# Designing a minibinder against a BrnT family toxin

The target was a bacterial BrnT family toxin.

Target sequence: MAGRVFDWDETKRRANIAKHGVDFSLAREFFWDVAVIERDSRNDYGEDRLSVTAPLLGRLHIMIYVVRDGRIRIISLRRANKRERRRYEEAMADRADQ

Starting binder sequence: MEKVEKIIEFIKELSKEEGITKVTIFAKRRKGKEVILLIRVKDDDGEPWYFVIFLPPDITDEEFEKVKEEIKKFLKQ

A model of the two together, with the target as the first chain:
Amino acid sequence: MAGRVFDWDETKRRANIAKHGVDFSLAREFFWDVAVIERDSRNDYGEDRLSVTAPLLGRLHIMIYVVRDGRIRIISLRRANKRERRRYEEAMADRADQ
Amino acid sequence: MEKVEKIIEFIKELSKEEGITKVTIFAKRRKGKEVILLIRVKDDDGEPWYFVIFLPPDITDEEFEKVKEEIKKFLKQ
């Protein structure tokens, strides 16, 4: 299956590493099949931003992105906080151990 | 369906045997095809780790045993 194509502003990539310790290149490791995708309504740039929450290397992460020319343009990538993890779990799937 | 329930029971029994008390299992049962299990384990600091398992309906017995071994590795770490 053809994979997703990512690009980014190099300045933003370096800033994200400095701020969050996460390289945008790790976006390829998302478990997209269990992702929760939402529209970021705070955005008024003329292109709607999206968020994806999913496991990445054993931890839940959130990526903010836009789809541009068939590509995923990454704006930010970081670990999810407690509130974001709970929201993800509630939206993603049914509890199976109950 | 039957194999999904077997894996969930295996996780529960193994967690009990290993004394792992902070395990939560989520399942995505859509499309009538593969089932995706999300296993969450909290470490001693309360930080969650997530492991994702794909269970297609045509999984072979050999593949099923490999999945069990991967789960063992994840839970015992």
């Amino acid at each position: 299956m053809a994979g997703r194509v990512f690009d980014w502003d190099e300045t933003k990539r370096r800033a994200n590493i400095a701020k969050h310790g996460v390289d945008f290149s790790l976006a390829r490791e998302f478990f997209w099949d269990v992702a929760v995708i939402e529209r970021d309504s705070r955005n008024d740039y003329g292109e709607d931003r999206l968020s994806v929450t999913a496991p990445l290397l054993g931890r839940l992460h959130i990526m903010i992105y836009v789809v541009r020319d068939g590509r995923i343009r990454i704006i930010s990538l970081r670990r999810a906080n407690k509130r974001e993890r709970r929201r993800y779990e509630e939206a993603m799937a049914d509890r199976a151990d109950q | 369906m039957e194999k999904v329930e077997k894996i969930i029971e295996f996780i529960k029994e193994l967690s009990k045997e290993e004394g792992i008390t902070k395990v939560t299992i989520f399942a995505k049962r859509r499309k009538g095809k593969e089932v995706i299990l999300l296993i969450r384990v909290k470490d001693d600091d309360g930080e969650p780790w997530y492991f994702v398992i794909f269970l297609p309906p045509d999984i072979t017995d050999e593949e099923f045993e490999k999945v069990k071994e991967e789960i063992k590795k994840f839970l015992k770490q």

All structures and effects on binding were computed rather than measured, with each outcome reflecting a model's assessment of the predicted interface.

## Trial 1: L38D

Binder L38, in strand 2, lay against target M92. Changing it to aspartate was expected to reduce affinity sharply relative to the starting design, which remained the baseline. D38 made no lasting target contact. A charged carboxylate probably suited this nonpolar spot poorly, since it is costly to strip of water.

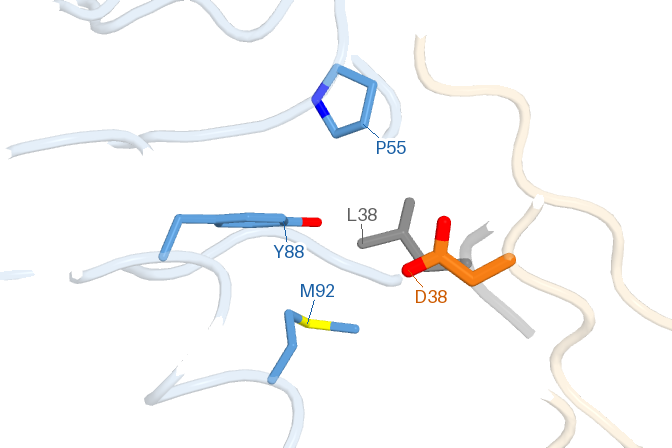
L38D near target P55, Y88 and M92, with the old side chain in gray, the new one in orange and target residues in blue. In every panel, a dashed line is a polar contact in that particular model; some don't hold up in repeat predictions, and the text doesn't count them.

## Trial 2: T24R/Y50I

Binder T24, in strand 1, touched target R95. Binder Y50, in strand 3, contacted target P55, L60 and R85 and hydrogen-bonded to G58 and E89. The pair ranked about level with the baseline and was dropped.

I50 kept P55, L60 and the backbone bond to G58 but lost R85 and E89. The binder shifted, its R24 forming a salt bridge with target E89 and its L37 replacing L38 against target M92. Gains may have offset losses.

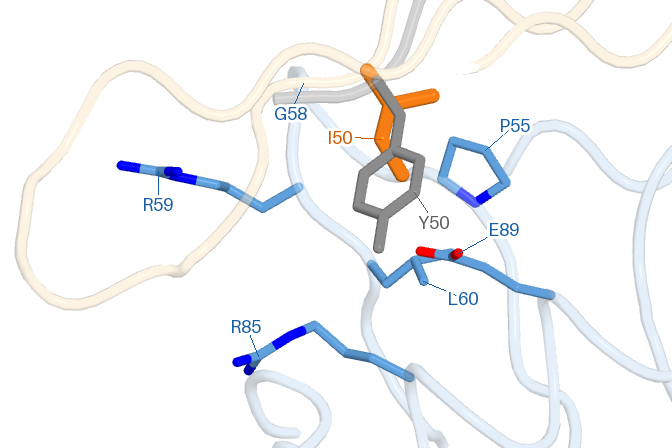
Y50I with target P55, G58, R59, L60, R85 and E89.

## Trial 3: Y50W

Binder Y50, with its ring against target P55, L60 and R85, became tryptophan. The ranking hardly moved, and tyrosine stayed. W50 retained target P55, L60 and the G58 backbone bond, trading R85 and the E89 hydrogen bond for packing against Y88 and E89. The shared nonpolar and backbone contacts apparently mattered more than the hydroxyl.

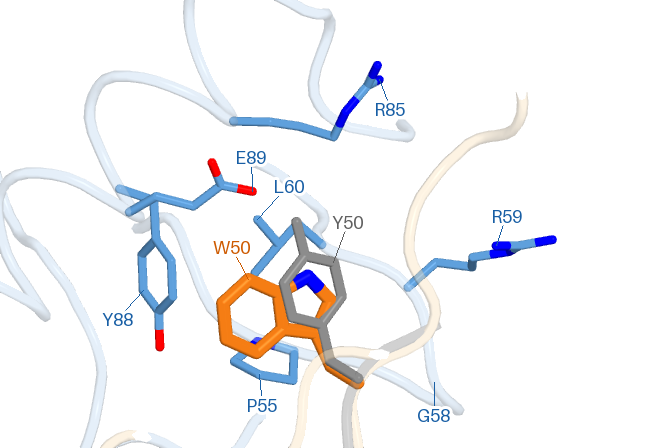
Y50W with target P55, G58, R59, L60, R85, Y88 and E89.

## Trial 4: I25L/F26Y

In strand 1, binder I25 hydrogen-bonded through its backbone to target A96 and D97, while binder F26 rested on target E89 and R95. These edits ranked neither better nor worse and were set aside. L25 had no stable partner, and Y26 lay against target M92 and A93, perhaps compensating for the lost bonds.

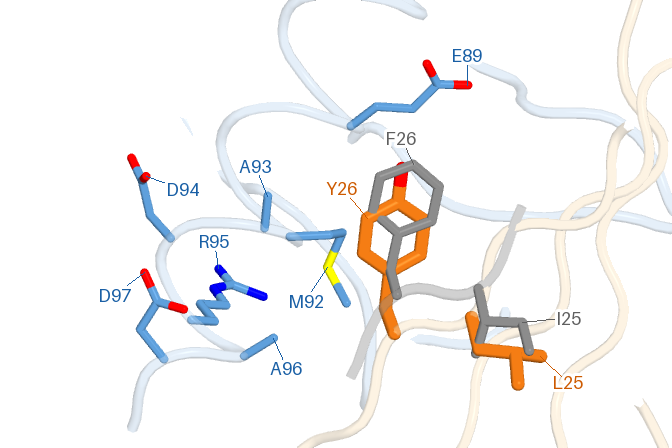
I25L/F26Y with target E89, M92, A93, D94, R95, A96 and D97.

## Trial 5: K12N/L38M

Binder K12, in helix 1, hydrogen-bonded to the backbone of target D97, and binder L38 touched target M92. The edited design ranked lower and was discarded. N12 lost hold of the target, while M38 met target P55 and Y88 instead of M92. Either the missing bond or the altered packing could have been responsible.

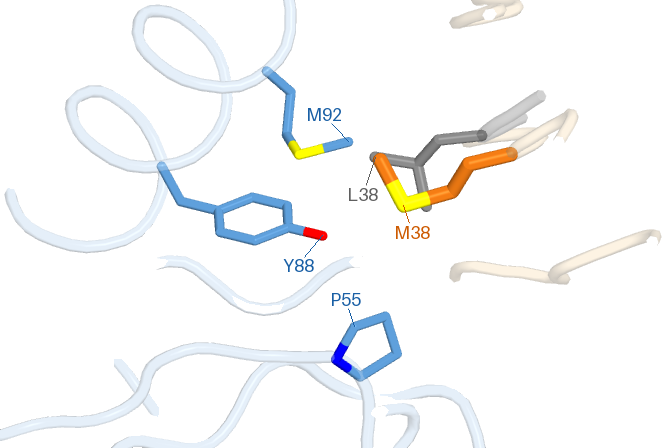
L38M beside target P55, Y88 and M92.

## Trial 6: F26Y/R40I

Binder F26 touched target E89 and R95, and binder R40, in strand 2, formed a salt bridge with that same glutamate. Together the edits were expected to enhance affinity, and both entered the baseline.

Y26 covered target M92, A93 and A96, and I40 still leaned on E89. Elsewhere, binder R30 paired with target D33 and binder E47 engaged target R59. Nonpolar packing along the target helix may have outweighed the lost charge pair, though neither edit was tested alone.

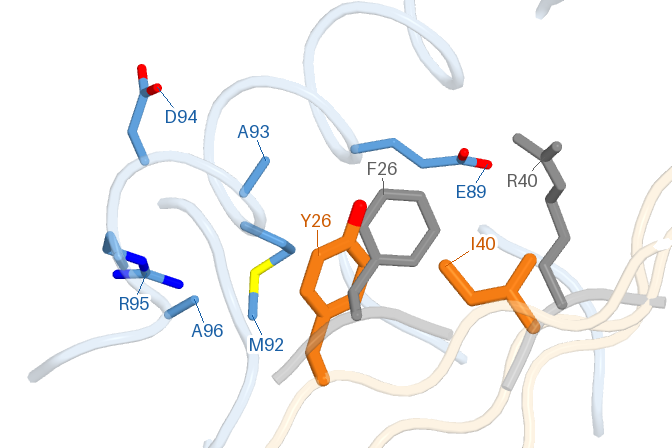
F26Y/R40I with target E89, M92, A93, D94, R95 and A96.

## Trial 7: Y26F/F54L

Binder Y26 sat on target M92, A93 and A96, and binder F54, in strand 3, touched target F31. Predicted affinity was essentially unchanged, so the baseline stood. F26 kept the same partners, whereas L54 had no persistent contact. Neither the hydroxyl at 26 nor the ring at 54 seemed essential.

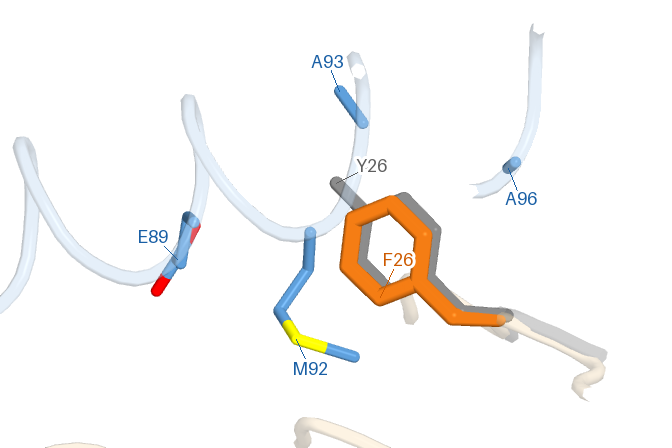
Y26F beside target E89, M92, A93 and A96.

## Trial 8: I36M/W49N

Binder I36, in strand 2, touched target D33, while binder W49, in strand 3, lay over target G58 and R59. This combination ranked far worse and was rejected.

M36 added target V34, but N49 only grazed the target loop, and binder K28 lost its hydrogen bond to D33. Asparagine may have been too short to pack along R59, although the methionine could also have contributed.

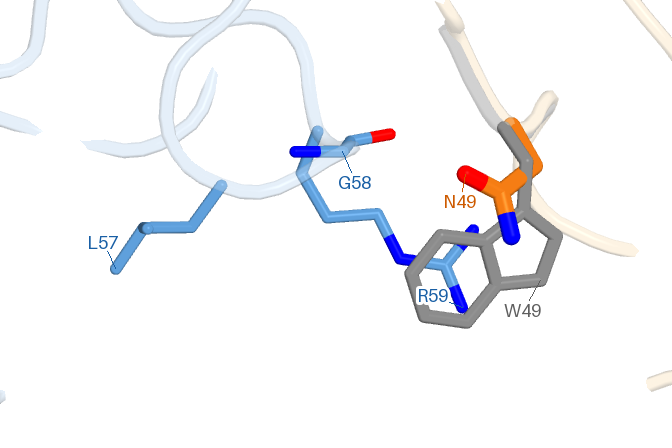
W49N beside target L57, G58 and R59.

## Trial 9: Y26F/V52P

Binder V52, in strand 3, contacted target F31 and P55, and binder Y26 covered target M92, A93 and A96. The pair was expected to reduce affinity and was not kept.

F26 lost A96, P52 lost P55, and contacts around target R59 rearranged. Since Y26F had been tolerated in trial 7, proline was the likelier cause: it lacks a backbone NH and tends to distort strands.

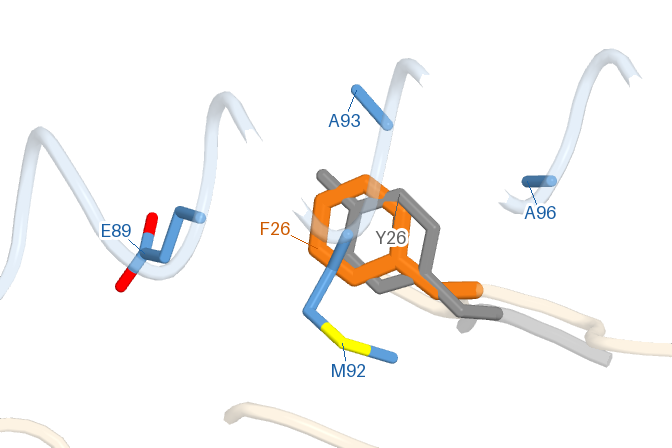
Y26F with target E89, M92, A93 and A96.

## Trial 10: Y26R/K66R

Binder Y26 lay along the target helix at M92, A93 and A96, whereas binder K66, in helix 2, had no regular target partner. The result ranked much like the baseline, which was retained. R26 touched only A93, and R66 stayed unengaged. The contacts did not explain why the reduced packing cost so little.

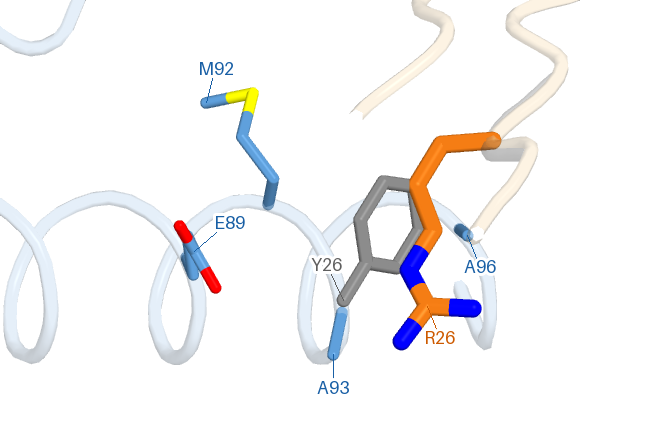
Y26R beside target E89, M92, A93 and A96.

## Trial 11: I36F/P48I

Binder I36 touched target D33. Binder P48, in a loop, rested on target R85 and bonded through its backbone to R59. A much lower ranking ruled these edits out.

F36 still met D33 and I48 kept the backbone bond, but binder positions 47 and 48 both lost R85, and binder F54 lost target F31. Proline may have held the loop in shape, or phenylalanine may have crowded its neighbors.

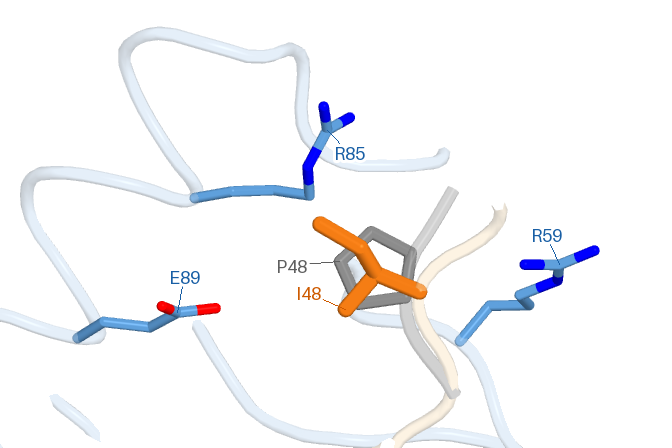
P48I with target R59, R85 and E89.

## Trial 12: K28I/W49R

Binder K28, in strand 1, hydrogen-bonded to the backbone of target D33, and binder W49 covered target G58 and R59. The design ranked higher and became the baseline.

I28 now lay against target R95, and R49 still packed along R59 despite their like charges. Binder I36 also gained target V34, while the bridge from binder R30 to D33 disappeared. Arginine's long chain plausibly supplied packing that asparagine could not, but the gain could have come from either edit.

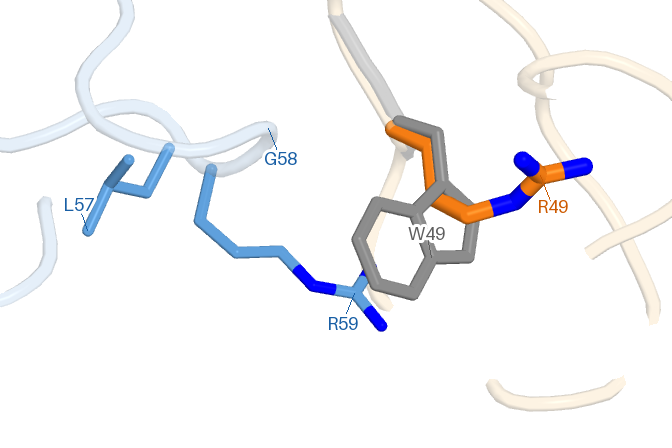
W49R beside target L57, G58 and R59.

## Trial 13: V52G

In this baseline, binder V52 touched target F31, V34 and P55. Removing its side chain was expected to enhance affinity, and the edit was carried forward.

G52 only brushed F31. Binder I36 took over from F54 against that ring, binder I28 reached target A96, and binder Y50 gained target R85. The freed space probably let the surfaces settle together differently. This also suggested that proline's drawback had been backbone geometry rather than lost packing.

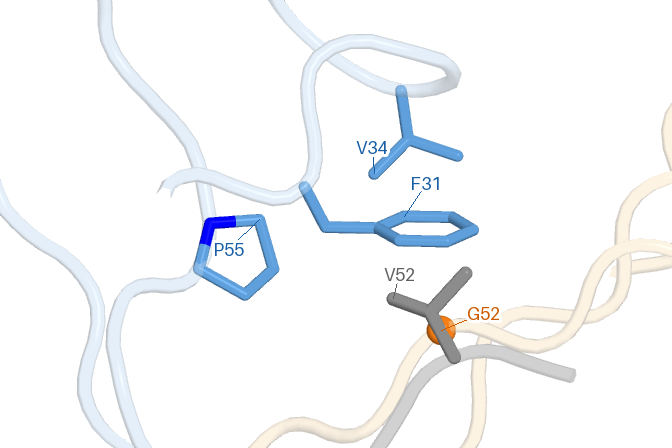
V52G with target F31, V34 and P55.

## Trial 14: I36S

Binder I36 now contacted target F31, D33 and V34. With serine there, the ranking stayed about the same, and isoleucine was kept. S36 still touched F31 and D33 and added a hydrogen bond to D33, while binder L38 picked up V34. These contacts may have made up for the smaller nonpolar surface.

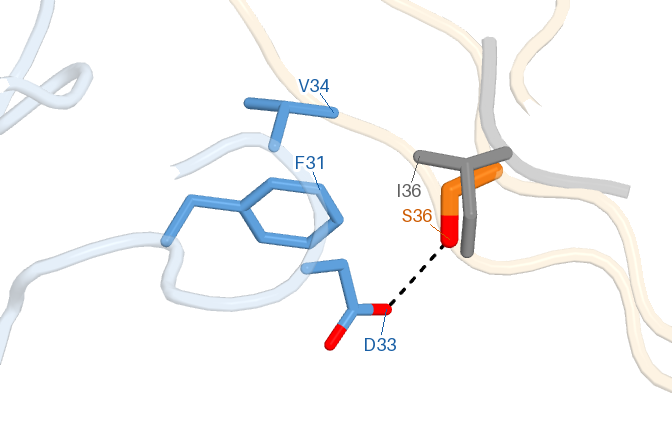
I36S beside target F31, D33 and V34.

## Trial 15: I36S/K73E

The edit of binder I36, which touched target F31, D33 and V34, was paired with a charge reversal at binder K73, a helix 2 residue with no consistent target contact. No appreciable change in affinity was predicted, and neither edit was adopted. S36 behaved as before, and E73 found no partner, presumably lying outside the interface.

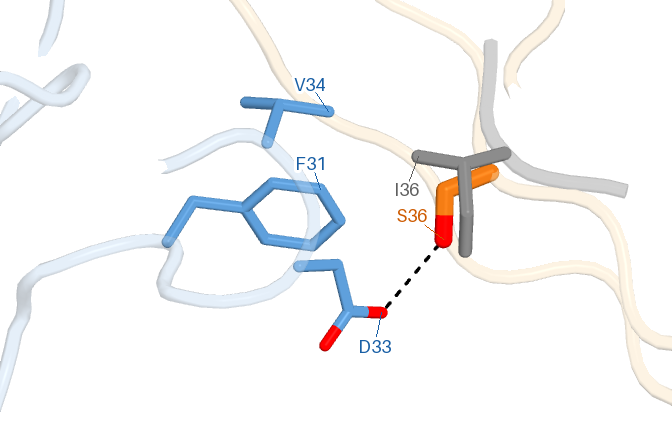
I36S with target F31, D33 and V34.

## Trial 16: F54S

Binder F54 only skimmed target F31 and D33 in this baseline. Serine ranked on a par with it and was not taken up. S54 remained marginally in touch with F31, and binder E34 came near the like-charged target D33. The ring evidently had little contact left to lose.

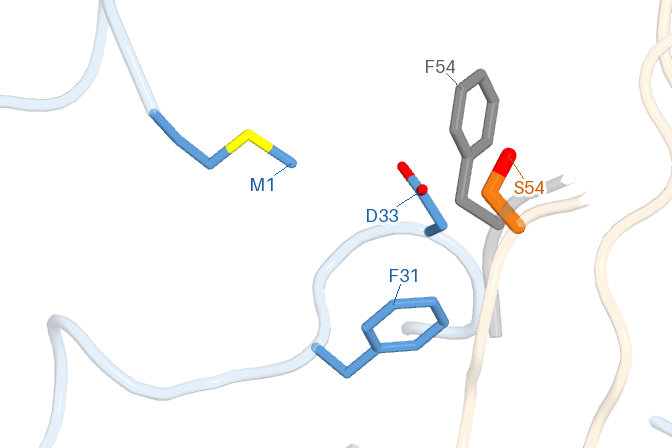
F54S with target M1, F31 and D33.

## Trial 17: A27P/R30L

In strand 1, binder A27 lightly touched target A96, and binder R30 was again salt-bridged to target D33. The pair was expected to reduce affinity greatly and was discarded. The binder could not be placed reliably, so its new contacts were unknown. Proline may have disrupted the strand, the lost salt bridge may have mattered, or both.

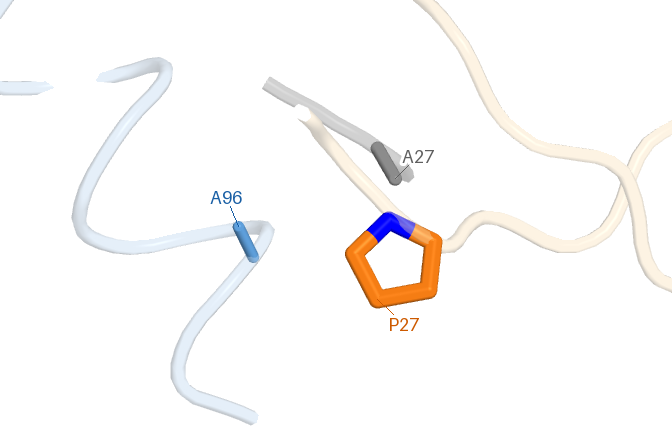
A27P with target A96.

## Trial 18: E17K/F51L

Neither binder E17, in helix 1, nor binder F51, in strand 3, made sustained contact with the target. The variant ranked roughly equal to the baseline, which stayed in place. K17 and L51 were likewise unengaged, which probably explained the lack of effect.

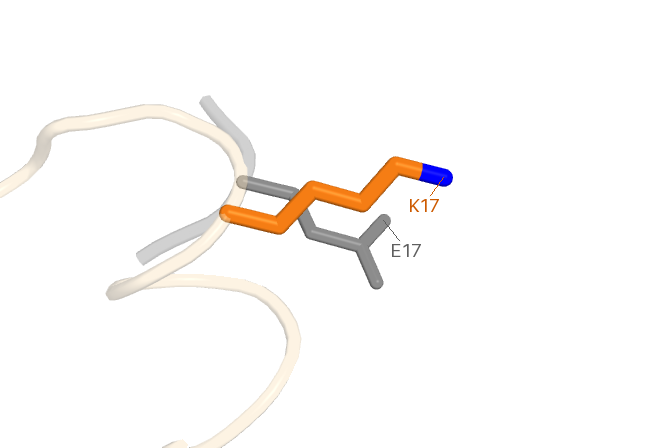
E17K, with no target residue near enough to be drawn.

## The final design

The best design came from trial 13 and carried F26Y/K28I/R40I/W49R/V52G. It ranked far better than the starting design, and its interface was predicted with confidence.

Final binder sequence: MEKVEKIIEFIKELSKEEGITKVTIYAIRRKGKEVILLIIVKDDDGEPRYFGIFLPPDITDEEFEKVKEEIKKFLKQ

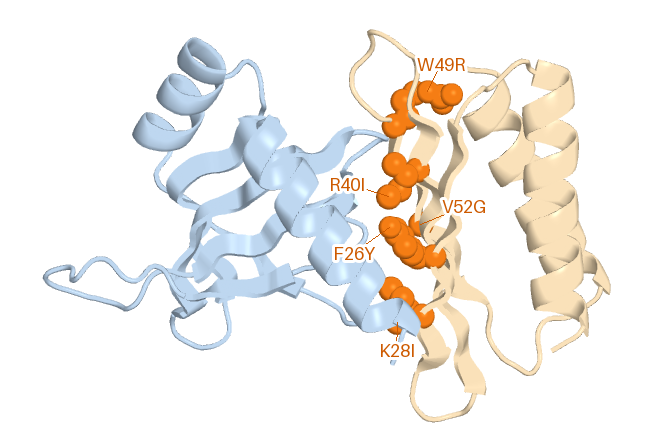
The whole final complex, with the target in pale blue, the binder in pale orange and side chains that differ from the start as orange spheres.

## What this target wants from a binder

Along the target helix, the predictions favored largely nonpolar side chains: binder Y26 on target M92, A93 and A96, I28 on target R95 and A96, L38 on target Y88 and M92, and I40 on target E89, which also paired with binder K42. Leucine was the best residue tried at 38, whereas 26 accepted phenylalanine or arginine.

Around target G58 and R59, the favored designs made backbone hydrogen bonds through binder E47, P48 and Y50, with E47 also bridging to target R79. They kept proline at 48, a long side chain at 49, and a sizable hydrophobic or aromatic one at 50 against target P55 and L60.

Near target F31, D33 and V34, the predictions favored glycine at binder position 52, allowed isoleucine or serine at 36, and asked little of 54. Binder R30 supplied a countercharge to D33.

The clearest thing to avoid was aspartate at binder position 38. Strand prolines at 27 or 52, methionine or phenylalanine at 36, isoleucine at 48, asparagine at 49 and K12N/L38M also appeared in lower-ranked designs, but these edits came in pairs, so their individual costs remained uncertain.